# Mutating a nanobody against an HD domain-containing protein

The target, an HD domain-containing protein: MPANIPSLPFEVETELERAIISDLDWLAGANWGEPRPGHPEGTIKSHIAEVLSNVDKYYLDNSYRESLRLIALVHDTFKHQVDESLPRSGENHHAMRARRFAERYLDHETDDAILEIIELHDEAYNSWQRGNRDGRWDKAEERATRLLSRLGDSLPLYLAFYQCDNETGDKDQSNLEWFREFVDSVRKEEK

The starting nanobody, numbered sequentially rather than by an antibody scheme: QVQLQESGGGLVQAGGSLRLSCAASRSISRANFLNWYRQPPGMQRELVATIALNDYANYADSVKGRFTISRDRARNTVYLQMNSLKPEDTGVYYCNAIVYSVNKKDPDDYWGQGTQVTVSS

The predicted pose of the binder on its target:
Amino acid sequence: MPANIPSLPFEVETELERAIISDLDWLAGANWGEPRPGHPEGTIKSHIAEVLSNVDKYYLDNSYRESLRLIALVHDTFKHQVDESLPRSGENHHAMRARRFAERYLDHETDDAILEIIELHDEAYNSWQRGNRDGRWDKAEERATRLLSRLGDSLPLYLAFYQCDNETGDKDQSNLEWFREFVDSVRKEEK
Amino acid sequence: QVQLQESGGGLVQAGGSLRLSCAASRSISRANFLNWYRQPPGMQRELVATIALNDYANYADSVKGRFTISRDRARNTVYLQMNSLKPEDTGVYYCNAIVYSVNKKDPDDYWGQGTQVTVSS
Repeated sequence: MPANIPSLPFEVETELERAIISDLDWLAGANWGEPRPGHPEGTIKSHIAEVLSNVDKYYLDNSYRESLRLIALVHDTFKHQVDESLPRSGENHHAMRARRFAERYLDHETDDAILEIIELHDEAYNSWQRGNRDGRWDKAEERATRLLSRLGDSLPLYLAFYQCDNETGDKDQSNLEWFREFVDSVRKEEK
Repeated sequence: QVQLQESGGGLVQAGGSLRLSCAASRSISRANFLNWYRQPPGMQRELVATIALNDYANYADSVKGRFTISRDRARNTVYLQMNSLKPEDTGVYYCNAIVYSVNKKDPDDYWGQGTQVTVSS
């Protein structure tokens, strides 16, 4: 029996959400974190609250709302499990760990979009960084193209989540703006 | 509607083993949790083991290392392998399935009728 319903800076709305926040692995991750540049809110649960606030700001009466809330609860909640002695890739990446956790609750056949977005939530940023940090905009677009191919029909939900996630803390929005422009350019060429 | 039927209970000496089965009348491959509970004589029902949709398993401290929960998706069956049984493991064992949906407020919650396990000293 889950015995610990913590004091959270947000409320849950469904029994599925309640089951997730009652999971001891989730609770450990939600309480993790320290204030720092880009994350003045500090803890993962505080970040989740900011993302959920943006979901209500932009998607209150939208069919995406329930999916966005689930992605928000899980996407960053497993950073505490990353082994700092290993590369942050594959099973050691927090997004993959978050996906594995979500698979306790979500089915591949009916919830694939949510699971994919949890796994891929940093990929647009990682793509932009190939250009912004490395000067390799050709590689940025190549990586973003692979992301679009994998997302398929899930791209609108991905964009919705990326906005809600990126408009938190004191983050710069250049990466989100770049990705939106890239998506527009690809759709324009496909027509 | 899902019907659950437990089997495999019985009388066993302390130190012995039993394997409980719970057969479902319909697919439970999408069940978020499949649980075994037990009710010892004169006591409240308590969670013993749980297996999540992705086969992640969790156990009550009193049974860790002795009990193993598993499932066979093709047969719509969940199992509880109980080893190194003790008299305090005596009770009625219940199978339970919980099914959540992203878009539904309340889960579906299904229970079996129970099977008696008696561990003699």

All structures here, and all gains, losses and ties in binding, were computed rather than measured.

## Trial 1

Leu53Trp and Asn54Glu in CDR2 came with Lys105Tyr in CDR3. Leu53 had lain against target Arg104, Leu106 and Asp107, Asn54 had hydrogen-bonded to the target backbone at Arg100 and Glu103, and Lys105 had paired backbones with target Glu15.

Predicted binding was greatly reduced, and the nanobody could not be placed reliably. Crowding at position 53 or repulsion from target Glu103 may have contributed.

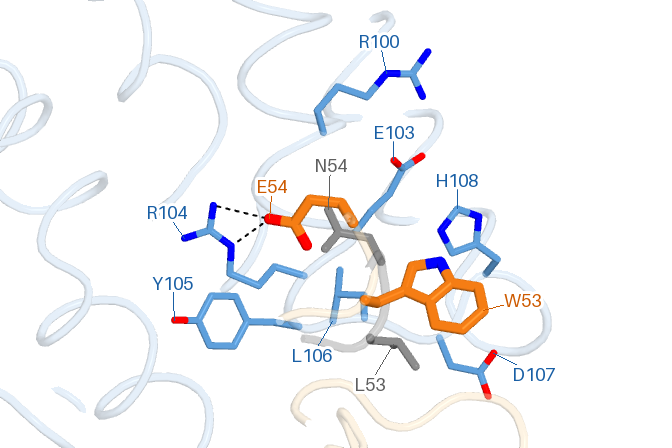
Asn54Glu and Leu53Trp near target Arg100, Glu103 and Arg104, with old side chains gray, new ones orange and target residues blue. Throughout, dashed lines are the polar contacts of just the one model drawn; some don't hold up in repeat predictions, and the text doesn't count them.

## Trial 2

Arg30Ser and Phe33Leu altered CDR1, where Arg30 had grazed target Asp107 and Thr110, and Phe33 had rested on target Tyr105.

The pair was predicted to be deleterious. No dependable complex emerged to show why.

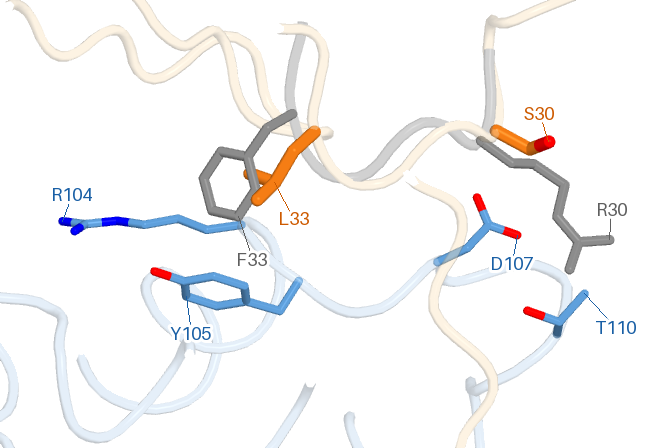
Arg30Ser and Phe33Leu beside target Tyr105, Asp107 and Thr110.

## Trial 3

Asn54Asp charged the residue bonded to target Arg100 and Glu103, while Tyr100Phe removed a hydroxyl from the CDR3 ring covering target Glu15, Leu16 and Ala19.

Predicted binding was essentially unchanged, so the starting design remained the reference. Asp54 traded both hydrogen bonds for a salt bridge to target Arg104, perhaps an even exchange. Phe100 kept the ring's contacts, and Arg30 settled against target Asp107.

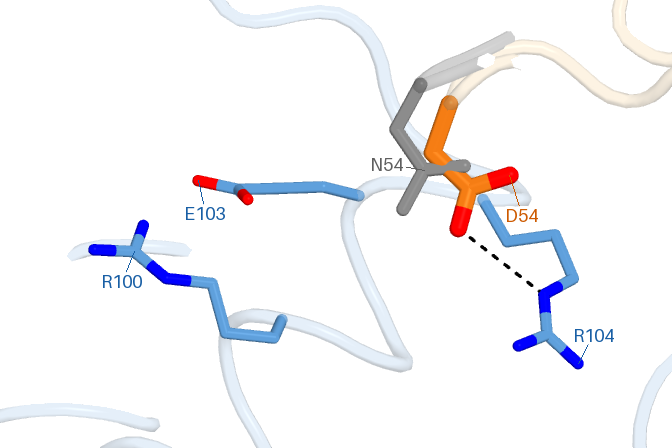
Asn54Asp with target Arg100, Glu103 and Arg104.

## Trial 4

Arg30Tyr, Tyr56Leu and Val102Tyr changed one residue per CDR. Arg30 had been peripheral, Tyr56 had hydrogen-bonded to target Asp25 and leaned on Arg104, and Val102 had met target Leu70 and Ile114.

These mutations were predicted to diminish binding sharply, leaving no credible binding geometry. Tyrosine may have been too bulky at position 102, though its effect was not isolated.

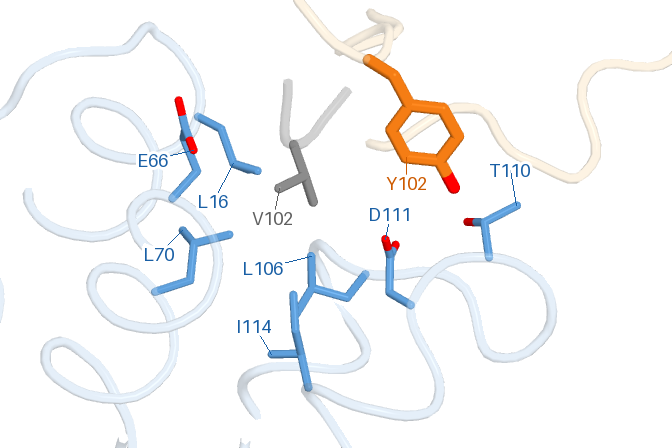
Val102Tyr, laid onto the earlier design's pose, near target Leu70, Asp111 and Ile114.

## Trial 5

Tyr56His shrank the ring beside target Asp25 and Arg104. In CDR3, Ser101Trp replaced a residue skimming target Leu16, and Pro107Ala one resting on target Glu15.

Predicted binding improved, and this variant became the reference. His56 stayed against Arg104 without the Asp25 bond, while Trp101 and Ala107 touched the target only lightly. These contacts did not explain the gain.

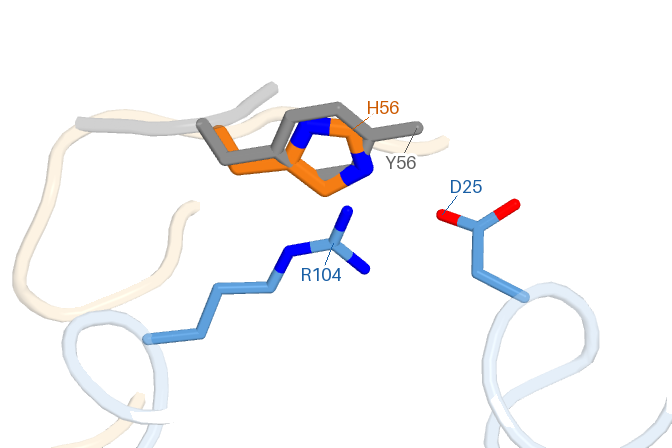
Tyr56His with target Asp25 and Arg104.

## Trial 6

Phe33Leu returned, now with Ala52Phe in CDR2. Phe33 had contacted target Tyr105, and Ala52 the adjacent Arg104.

The pair was predicted to boost binding greatly and joined the reference. Leu33 still met Tyr105, and Phe52 spanned both target residues, although Leu53 lost its packing against Arg104. The new ring plausibly covered this helix end better, with the smaller leucine perhaps making room.

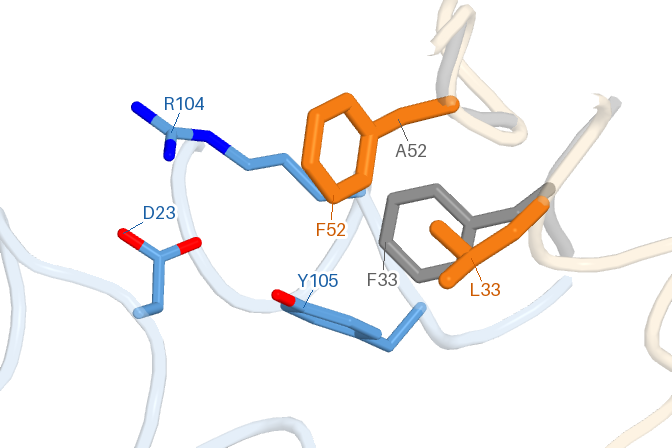
Ala52Phe and Phe33Leu near target Asp23, Arg104 and Tyr105.

## Trial 7

Asn32Asp, Tyr100Met and Ala107Asn came together. Asn32 in CDR1 had hydrogen-bonded to the backbone of target Tyr105, Tyr100 had covered target Glu15, Leu16, Ala19 and Tyr105, and Ala107 had met Glu15.

The set was predicted to be strongly deleterious. Asp32 stayed against Tyr105 but lost the bond, probably because aspartate's side chain cannot donate one. Met100 reached only Leu16 and Ala19, while Asn107 retained Glu15.

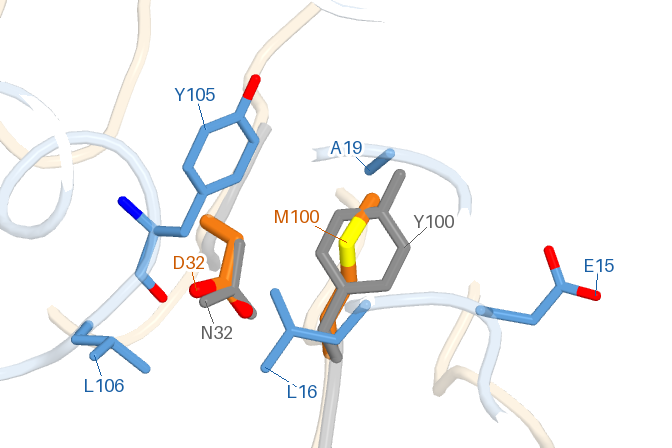
Tyr100Met and Asn32Asp with target Leu16, Ala19 and Tyr105.

## Trial 8

Asn54Trp removed the amide bonded to target Arg100, Tyr100Leu the ring reaching from target Glu15 to Tyr105, and Asn103Gln a CDR3 side chain brushing target Glu66.

Predicted binding was much reduced. Trp54 merely grazed target Arg104, Leu100 kept only target Glu15 and Leu16, and Gln103 remained peripheral. Losing Asn54's bond and packing was a plausible cause, though not separable from the rest.

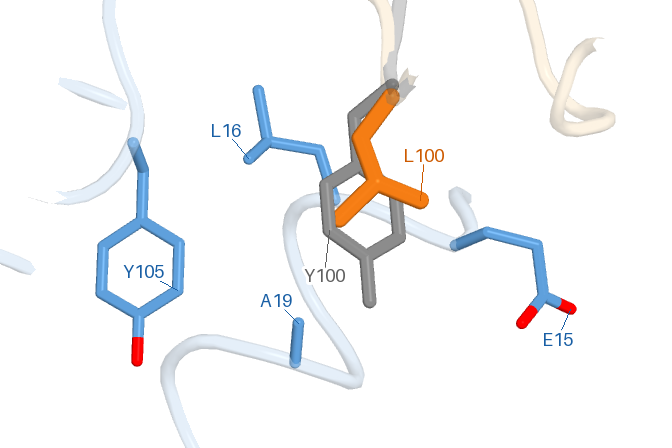
Tyr100Leu beside target Glu15, Leu16, Ala19 and Tyr105.

## Trial 9

Phe52Ala took away the ring on target Arg104 and Tyr105, while Asn54Asp and Tyr100Phe revisited the contacts around target Arg100 and Leu16, respectively.

The combination was predicted to diminish binding. Ala52 and Phe100 both lost Tyr105, and Asp54 touched only Arg104. Since Asn54Asp with Tyr100Phe had been neutral in trial 3, losing Phe52 was the likeliest cause, although the backgrounds differed.

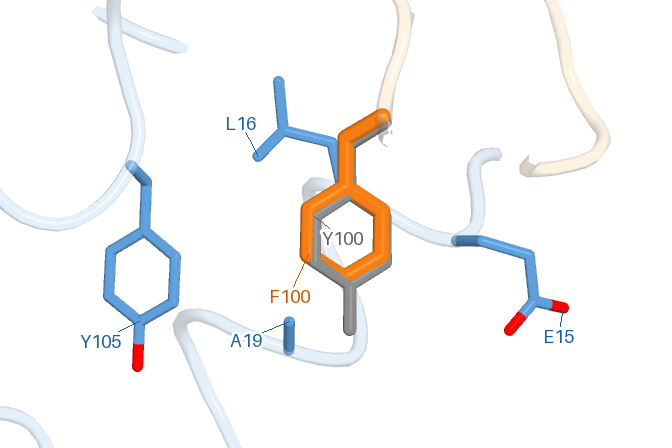
Tyr100Phe with target Glu15, Leu16, Ala19 and Tyr105.

## Trial 10

Phe52Trp and Asn54Arg enlarged two residues lying against target Arg104. Val102Thr put a hydroxyl where valine had touched target Glu66, Leu70 and Ile114.

Predicted binding was severely reduced, with no trustworthy model of the complex. Crowding in CDR2, or positive charge beside target Arg100 and Arg104, could have been responsible.

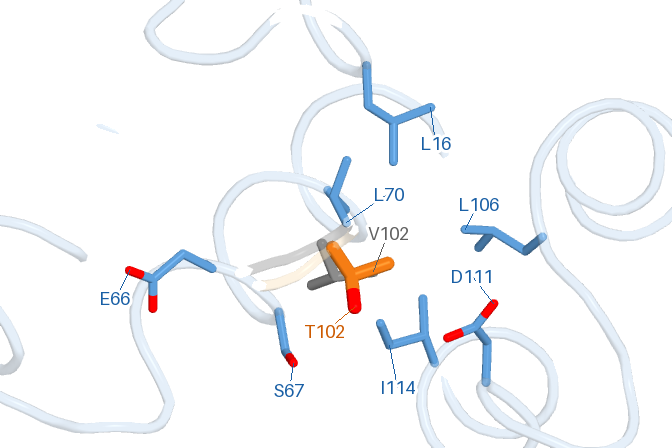
Val102Thr among target Glu66, Leu70 and Ile114.

## Trial 11

Asn32Thr replaced the amide bonded to target Tyr105, Tyr100Trp widened the ring over target Leu16 and its neighbours, and Val102Leu lengthened the residue on target Glu66, Leu70 and Ile114.

Together they were predicted to be highly deleterious. Thr32 had no lasting contact, Leu102 lost Glu66, and Ala107 slipped off target Glu15, although Trp100 kept its partners and His56 gained a hydrogen bond to target Arg104. As in trial 7, the missing Asn32 bond was a reasonable suspect.

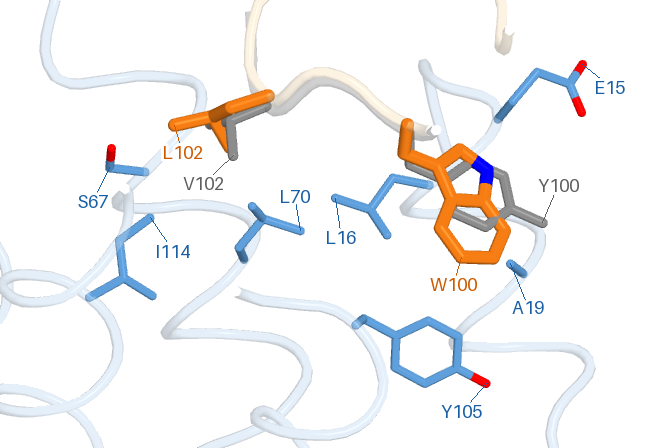
Val102Leu and Tyr100Trp near target Leu16, Leu70, Tyr105 and Ile114.

## Trial 12

Val102Leu recurred with Lys104Asn and Lys105Thr, all in CDR3. Val102 had contacted target Glu66, Leu70 and Ile114, Lys104 had brushed target Thr14, and Lys105 had shared a backbone hydrogen bond with target Glu15.

Predicted binding was sharply reduced. Thr105 lost that bond, Asn104 stayed marginal, and Asn103 took over Glu66 from Leu102. The loop may have shifted enough to break its backbone pairing.

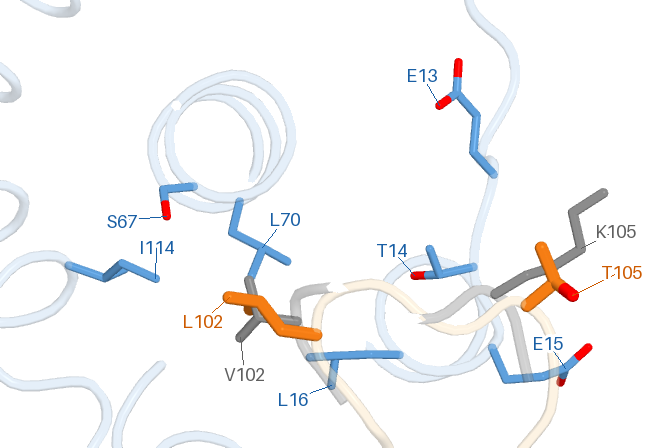
Val102Leu and Lys105Thr with target Thr14, Glu15, Leu70 and Ile114.

## Trial 13

Phe52Met, His56Ala and Tyr100His exchanged three aromatic residues. The first two had pressed against target Arg104, and the third against target Glu15, Leu16, Ala19 and Tyr105.

This was predicted to diminish binding greatly, and the nanobody's placement became uncertain. Removing both rings from Arg104 may have cost too much packing.

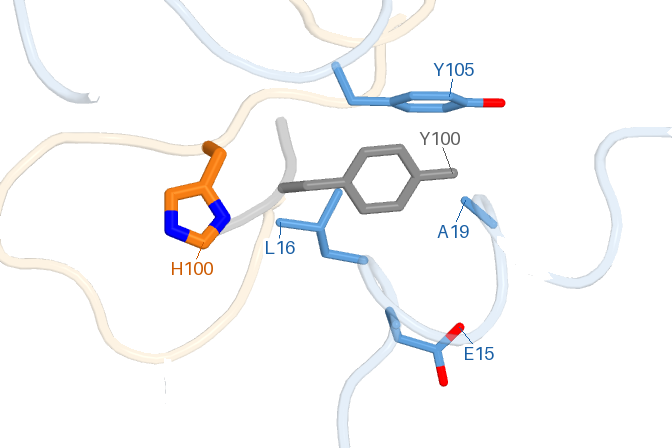
Tyr100His, laid onto the earlier design's pose, beside target Glu15, Leu16, Ala19 and Tyr105.

## Trial 14

Asn103Arg replaced a residue just reaching target Glu66, and Lys105Ser shortened the one whose backbone bonded to target Glu15.

The predicted effect was about neutral, and the reference stood. Arg103 formed a salt bridge with Glu66 and a hydrogen bond to the backbone of target Ser63, gains perhaps offset by desolvation. Ser105 preserved the Glu15 bond, which evidently did not require lysine.

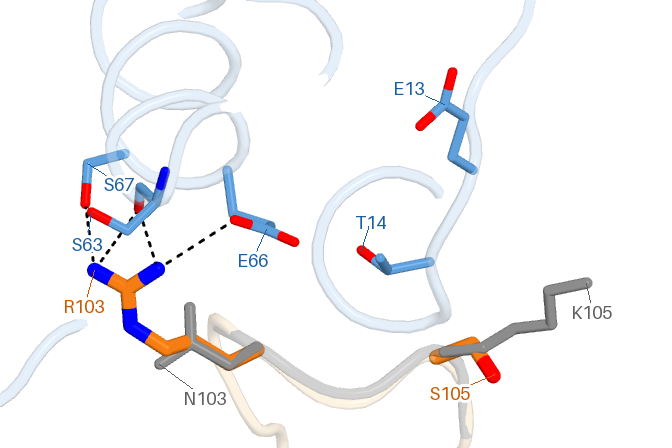
Lys105Ser and Asn103Arg near target Thr14, Ser63 and Glu66.

## Trial 15

Leu33Ala trimmed a contact with target Tyr105, Asn54Trp replaced the partner of target Arg100, and Tyr100Phe altered another residue touching Tyr105.

Predicted binding was heavily reduced. Ala33 and Phe100 lost Tyr105, and Trp54 met only target Arg104. Phe52 left both its partners, and Leu53 gained Tyr105 but lost its backbone bond to Arg104, suggesting that CDR2 had been displaced.

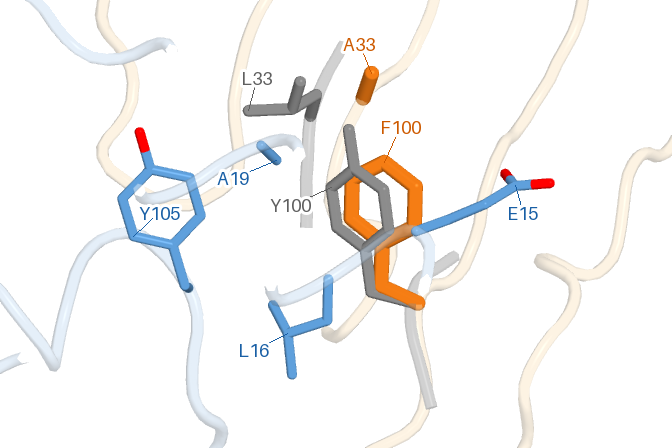
Tyr100Phe and Leu33Ala with target Leu16, Ala19 and Tyr105.

## Trial 16

Ile98Val, Tyr100Leu and Val102Lys all lay in CDR3. Ile98 had made no persistent contact, Tyr100 had covered target Glu15, Leu16, Ala19 and Tyr105, and Val102 had touched target Glu66, Leu70 and Ile114.

The set was predicted to be beneficial and entered the reference. Lys102 lay along Leu70 and formed a salt bridge with target Asp111, Leu100 kept Glu15 and Leu16, and Val98 stayed off the interface. Lysine's hydrocarbon stem and charged tip probably suited this mixed surface, although it was never tested alone.

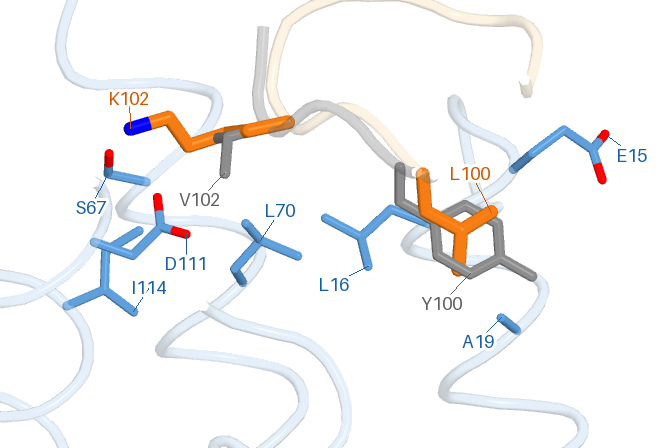
Val102Lys and Tyr100Leu among target Glu15, Leu16, Leu70 and Asp111.

## Trial 17

His56Val removed a ring that by now both leaned on and hydrogen-bonded to target Arg104. Ala107Glu changed the residue resting on target Glu15.

Predicted binding was greatly reduced. Val56 scarcely reached Arg104, Glu107 sat against the like-charged Glu15, and Lys105 lost its backbone bond there. Repulsion and lost packing probably both contributed.

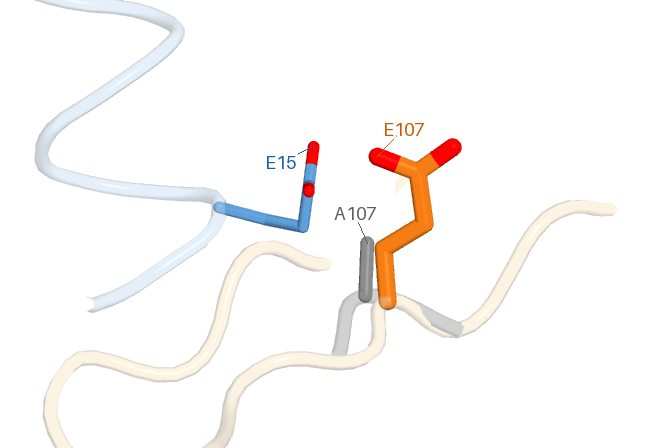
Ala107Glu beside target Glu15.

## The resulting design and what the target favors

The best design came from trial 16, with predicted binding greatly improved over the start. It carried Phe33Leu, Ala52Phe, Tyr56His, Ile98Val, Tyr100Leu, Ser101Trp, Val102Lys and Pro107Ala, and its interface was modelled with confidence.

Its sequence: QVQLQESGGGLVQAGGSLRLSCAASRSISRANLLNWYRQPPGMQRELVATIFLNDHANYADSVKGRFTISRDRARNTVYLQMNSLKPEDTGVYYCNAVVLWKNKKDADDYWGQGTQVTVSS

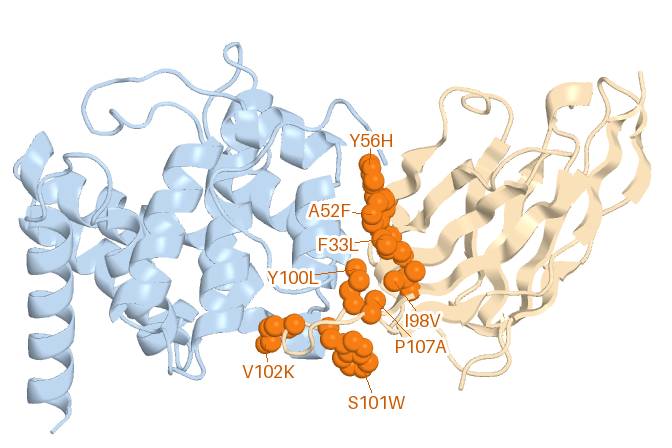
The final complex, with the target pale blue, the nanobody pale orange and side chains that differ from the start as orange spheres.

Around target Arg104 and Tyr105, the predictions favored a binder with phenylalanine at 52, accompanied by leucines at 33 and 53, and a ring such as histidine at 56. They also favored keeping Asn32 and Asn54, small amides that hydrogen-bonded to the target backbone.

In CDR3, they favored a hydrophobic residue at 100 against target Glu15 and Leu16, lysine at 102 reaching target Asp111, an intact backbone bond from position 105 to Glu15, and a small, uncharged residue at 107.

They argued against bulky residues at binder position 54, removing the rings at 52 or 56, leucine, threonine or tyrosine at 102, and an acid at 107. Because every trial combined mutations, each of these single-position preferences remains an inference.